# Designing a minibinder against ARL5C

The target is ADP-ribosylation factor like GTPase 5C (ARL5C).

Target sequence: MPPEHKVIIVGLDNAGKTTILYQFLTNEVVHTCSTIGSNVEEIVFQRTHFLMWDLGGQEALRSTWETYYSNAEFVILVIDSTDRNRLSTSREELYKILAHEALQDASVLIFANKQDVKDSMTTAEISQFLTLSAIKDHPWHIQGCCALTGEGLLAGLQWMHSQATTN

Starting binder sequence: EEKTQDEIAFERMKEHIKSYIKYLRKEPGKDVEEILKKYGLDLEEIIYLAYGEQEATEENRRLALRAVRILKNAKEQ

Every structure and outcome here is computed, and none has been tested by experiment.

## Helices 1 and 4

The binder mutant Gln5Met + Glu58Ile + Val68Leu is predicted to bind far more weakly than its parent, the starting design. In the parent, Gln5 hydrogen-bonds to target Asp116, Glu58 forms a salt bridge with target Lys17, and Val68 rests against target Leu25. Methionine and isoleucine cannot replace those polar bonds, a plausible cost, but the mutant's own contacts cannot be modelled reliably.

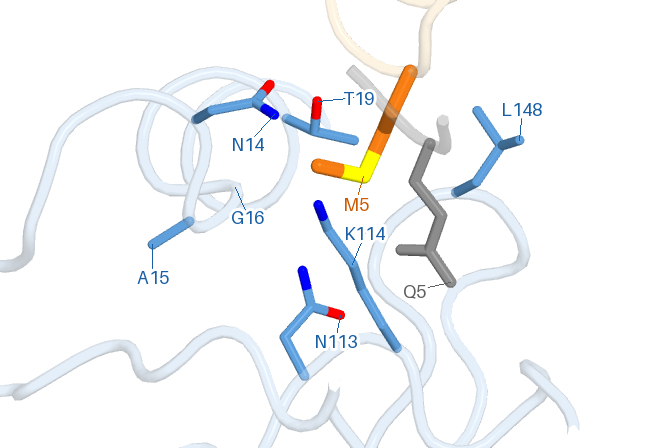
Gln5Met near target Lys114 and Leu148, with the old side chain gray, the new one orange and target residues blue. The close-ups each come from a single predicted structure, whose polar contacts are dashed; only those that persist from model to model count as bonds in the text.

With Asp6Glu, predicted binding is greatly improved, and this mutant becomes the parent. Asp6 hydrogen-bonds to target Thr19, whereas Glu6 lies against target Asn14 and forms a salt bridge with target Lys114. The extra methylene probably brings the carboxylate within reach of the lysine. Further along helix 1, the Arg12 backbone gains a hydrogen bond to target Tyr22, and Met13 meets target Thr18.

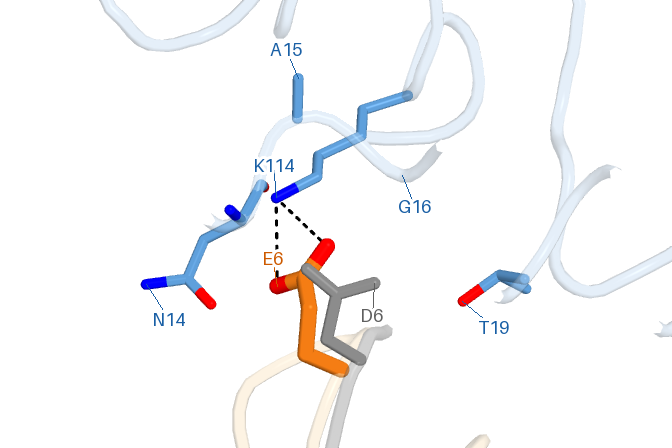
Asp6Glu beside target Asn14, Thr19 and Lys114.

Glu1Gly + Lys18Arg + Pro28Ala reduces predicted binding and is discarded. None of these positions touches the target consistently, before or after. Binder Glu58 loses its packing against target Asp13 and lies near the similarly charged target Asp54, but the contacts offer no direct explanation.

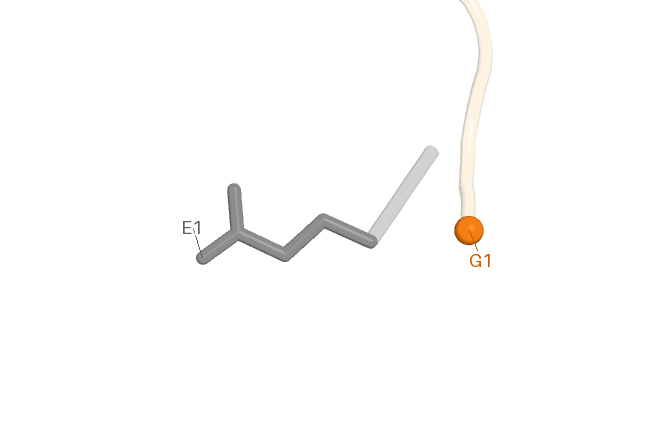
Glu1Gly, with no target residue close enough to draw.

## Around target Lys17, Tyr22 and Asp54

For Met13Tyr + Arg62Met + Val68Phe, predicted binding is sharply reduced. The parent's Met13 contacts target Thr18 and Tyr22, while Arg62 hydrogen-bonds to target Asn39 and pairs with target Asp54. Methionine removes that charge pairing, and the aromatic rings at 13 and 68 may crowd the interface, although the mutant's placement is too uncertain to tell.

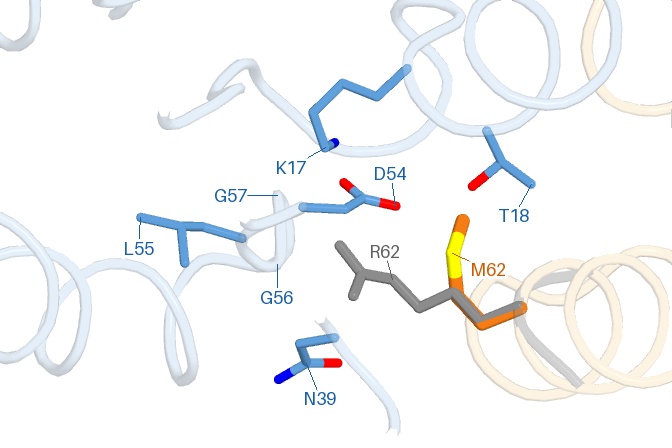
Arg62Met laid onto the parent's pose, near target Lys17, Asn39 and Asp54.

Glu6Thr + Met13Leu + Glu58Gln is predicted to bind much more weakly, with no dependable model of the complex. It removes the charges that pair with target Lys114 and Lys17, and puts a branched side chain where methionine meets target Tyr22. Losing the salt bridges is a likely cause, though the effects cannot be separated.

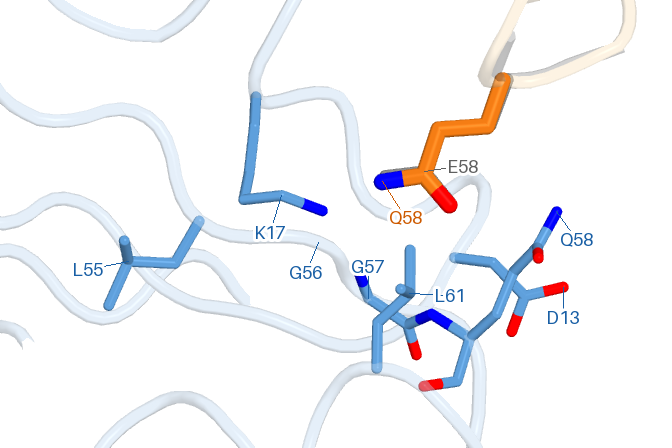
Glu58Gln superimposed on the parent's pose, near target Asp13 and Lys17.

Ala9Gln + His16Phe + Arg62Lys greatly reduces predicted binding and leaves the binder's position unresolved. In the parent, little Ala9 sits against target Thr19, where glutamine may not fit. Phenylalanine cannot reproduce the hydrogen bond from His16 to target Tyr22. Lysine keeps the charge at 62 but lacks the broad guanidinium group that may help span target Asn39 and Asp54.

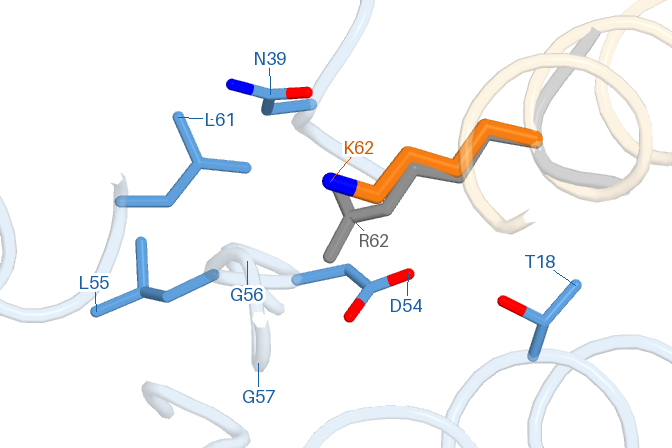
Arg62Lys laid onto the parent's pose, beside target Asn39 and Asp54.

## The target loops bearing Asn14 and Lys114

With Glu6Arg + Glu58Leu + Arg61Lys, predicted binding falls steeply. Arginine puts positive charge where Glu6 pairs with target Lys114, leucine cannot pair with target Lys17, and lysine may miss Arg61's hydrogen bond to target Asn14. These are inferences from the parent, since the mutant cannot be placed with confidence.

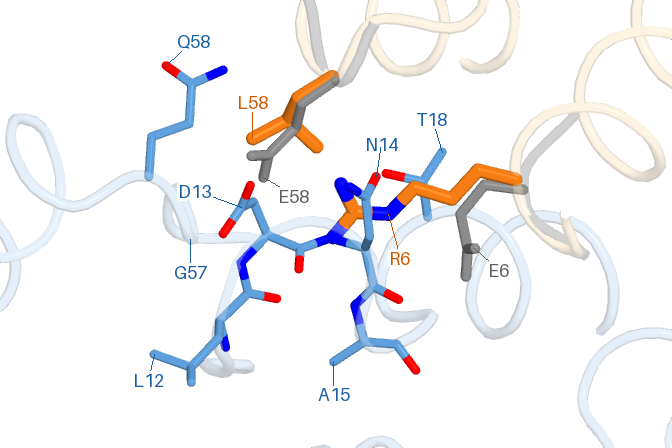
Glu58Leu and Glu6Arg overlaid on the parent's pose, near target Asp13, Asn14 and Gly57.

Gln5Glu + Arg66Gly + Val68Trp is predicted to bind far more weakly, and its contacts are uncertain. A glutamate at 5 may repel target Asp116, the hydrogen-bond partner of Gln5. Glycine removes the side chain that meets target Ser38 and tends to loosen helices, while tryptophan may be too bulky beside target Leu25. The Asp6Glu design remains the parent.

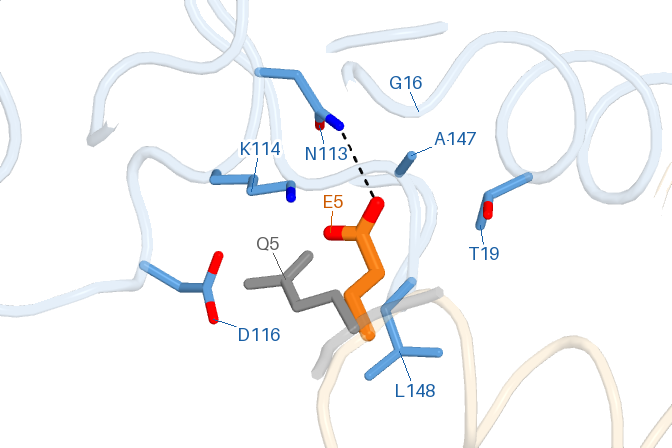
Gln5Glu beside target Lys114, Asp116 and Leu148.

## Helix 4 and its surroundings

Lys18Arg + Lys22Glu + Ile70Val improves predicted binding and is carried forward. Neither the old nor the new side chains make lasting target contacts. Elsewhere, binder Tyr39 in helix 2 now meets target Thr35, and the Arg12 backbone loses its bond to target Tyr22. The benefit may be indirect and cannot be assigned to one mutation; Lys18Arg also appears in an earlier, discarded mutant.

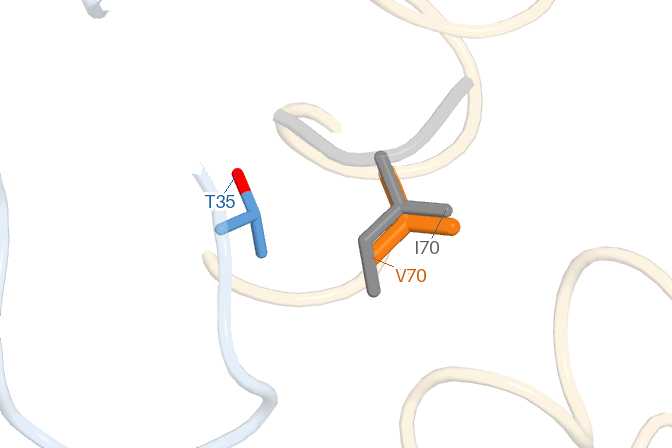
Ile70Val near target Thr35.

For Glu6Asp + Val70Arg, predicted binding is greatly reduced from the new parent's. Asp6 still touches target Asn14 but loses the salt bridge to target Lys114. Arg70 only grazes target Thr35, and binder Tyr39 loses its contact there. The result fits a need for length at position 6, though Arg70 may contribute.

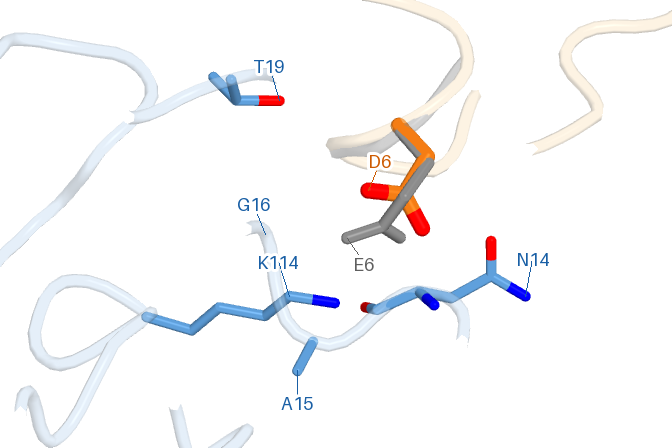
Glu6Asp beside target Asn14 and Lys114.

Ile8Leu + Arg62His + Arg69Ala is predicted to bind much more weakly. Leu8 preserves the contact with target Leu148, but the binder shifts. His62 lies against target Glu41 and Met52 instead of pairing with Asp54. Ala69 touches target Val30, giving up arginine's bonds to target Thr35 and Glu41. The two arginines probably help hold helix 4 against this acidic surface.

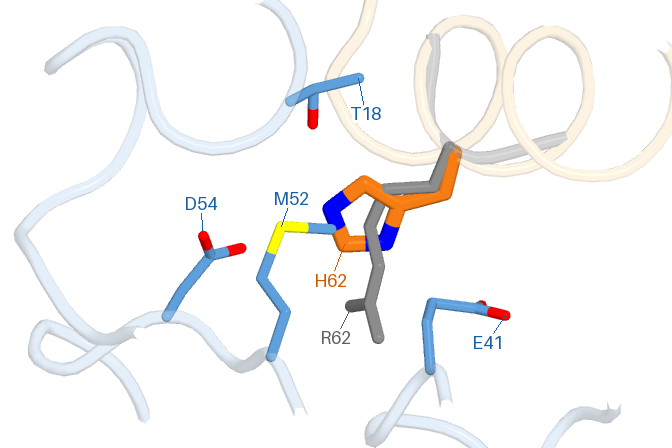
Arg62His near target Glu41, Met52 and Asp54, with the parent laid onto the new pose.

Glu6Asp + Arg61Leu sharply reduces predicted binding. Asp6 merely brushes target Asn14, Gly16 and Thr19, without bridging to Lys114. Leu61 retains contact with target Thr18 but loses the hydrogen bond to target Asn14. Both mutations remove polar links, and either may matter.

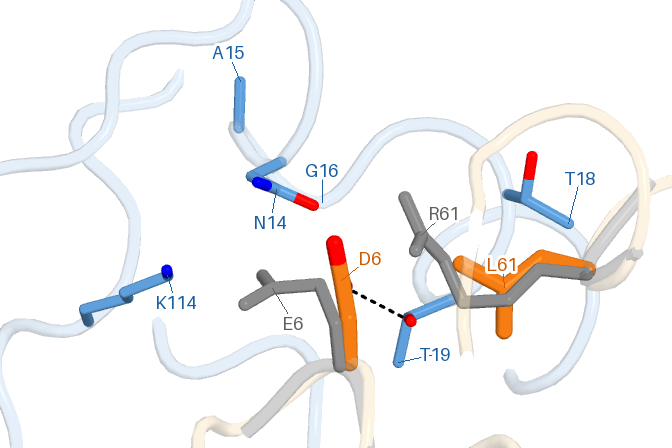
Glu6Asp and Arg61Leu around target Asn14, Thr18 and Lys114.

With Arg12Pro + Tyr39Ile + Arg69Tyr, predicted binding is much weaker. Pro12 stays against target Tyr22 but loses the hydrogen bond to the target's Leu148 backbone, and may distort helix 1. Ile39 does not keep the contact with target Thr35. The binder moves, and Tyr69 trades the salt bridge with target Glu41 for contact with target Thr32 and a hydrogen bond to the Cys33 backbone. These gains apparently fail to offset the losses.

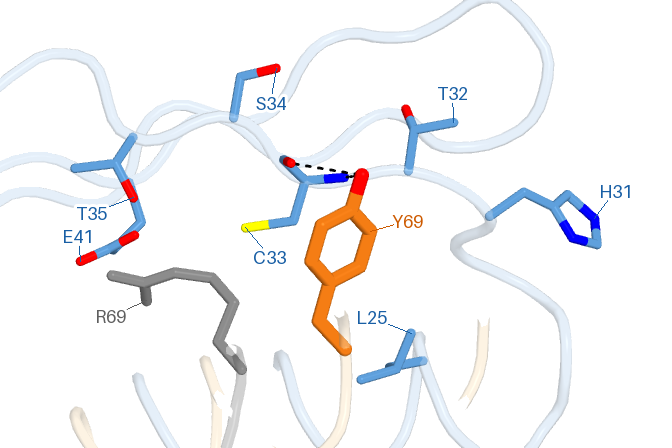
Arg69Tyr among target Leu25, Thr32, Cys33 and Glu41.

## Positions outside and within the contact surface

Tyr20Leu + Ile47Glu is predicted to bind more tightly and becomes the parent. Neither position, in helices 1 and 3 respectively, has a persistent target contact in either design, and binder Arg12 ceases to rest against target Tyr22. The contacts do not explain the gain; an effect on the binder's own fold is possible.

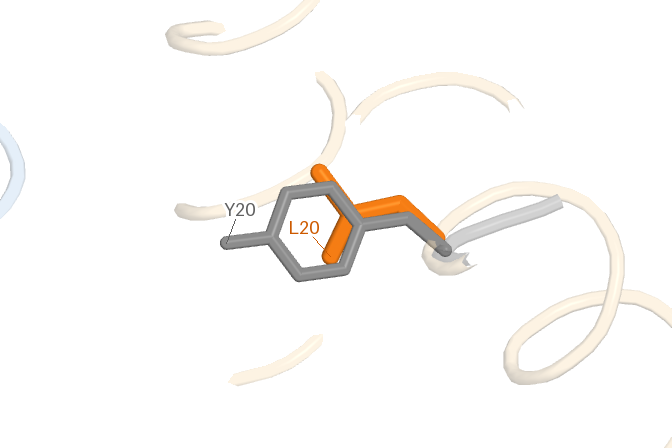
Tyr20Leu, with no target residue near enough to show.

Glu6Asn + Arg66Gln + Val68Trp greatly reduces predicted binding and yields no trustworthy arrangement of the complex. Neutral asparagine cannot form the salt bridge to target Lys114, and glutamine shortens the side chain beside target Ser38. Tryptophan may overfill the space valine occupies against target Tyr22 and Leu25.

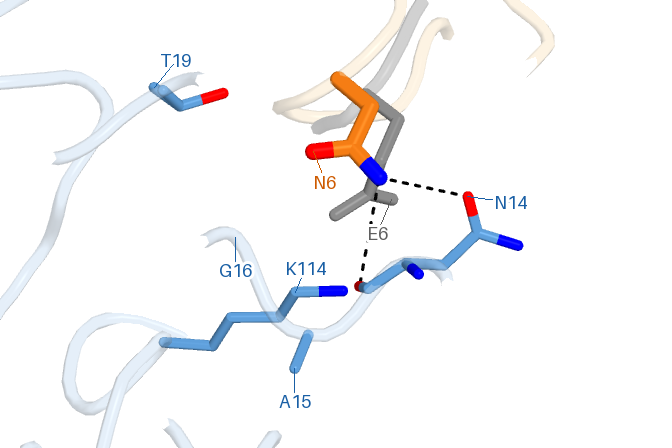
Glu6Asn near target Asn14 and Lys114.

## The whole interface

The best design carries Asp6Glu + Lys18Arg + Tyr20Leu + Lys22Glu + Ile47Glu + Ile70Val and is predicted to bind far more tightly than the starting design.

Final binder sequence: EEKTQEEIAFERMKEHIRSLIEYLRKEPGKDVEEILKKYGLDLEEIEYLAYGEQEATEENRRLALRAVRVLKNAKEQ

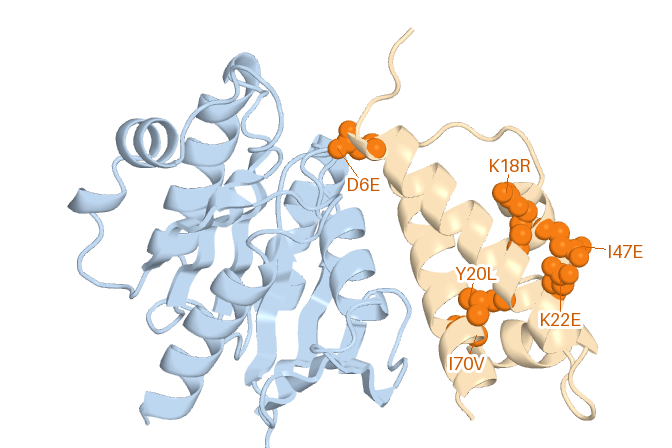
The final complex, with the target pale blue, the binder pale orange and side chains that differ from the start as orange spheres.

The predictions favor glutamate at binder position 6, long enough to reach target Lys114. This is the only preference isolated by a single mutation; the others are inferred from combinations.

On helix 1, they favor hydrogen bonds from Gln5, Arg12 and His16 to target Asp116, the Leu148 backbone and Tyr22, with small Ala9 and nonpolar Ile8 and Met13 between them. On helix 4, they favor Glu58 opposite target Lys17, and arginines at 61, 62 and 69 opposite target Asn14, Asp54 and Glu41. Aliphatic Leu65 and Val68 cover the target's Leu21, Tyr22 and Leu25.

The changes to avoid appear to be shortening, neutralizing or reversing these charged side chains, enlarging position 68, and placing proline or glycine within the contact helices. Positions away from the interface are worth varying, since they can raise or lower predicted binding.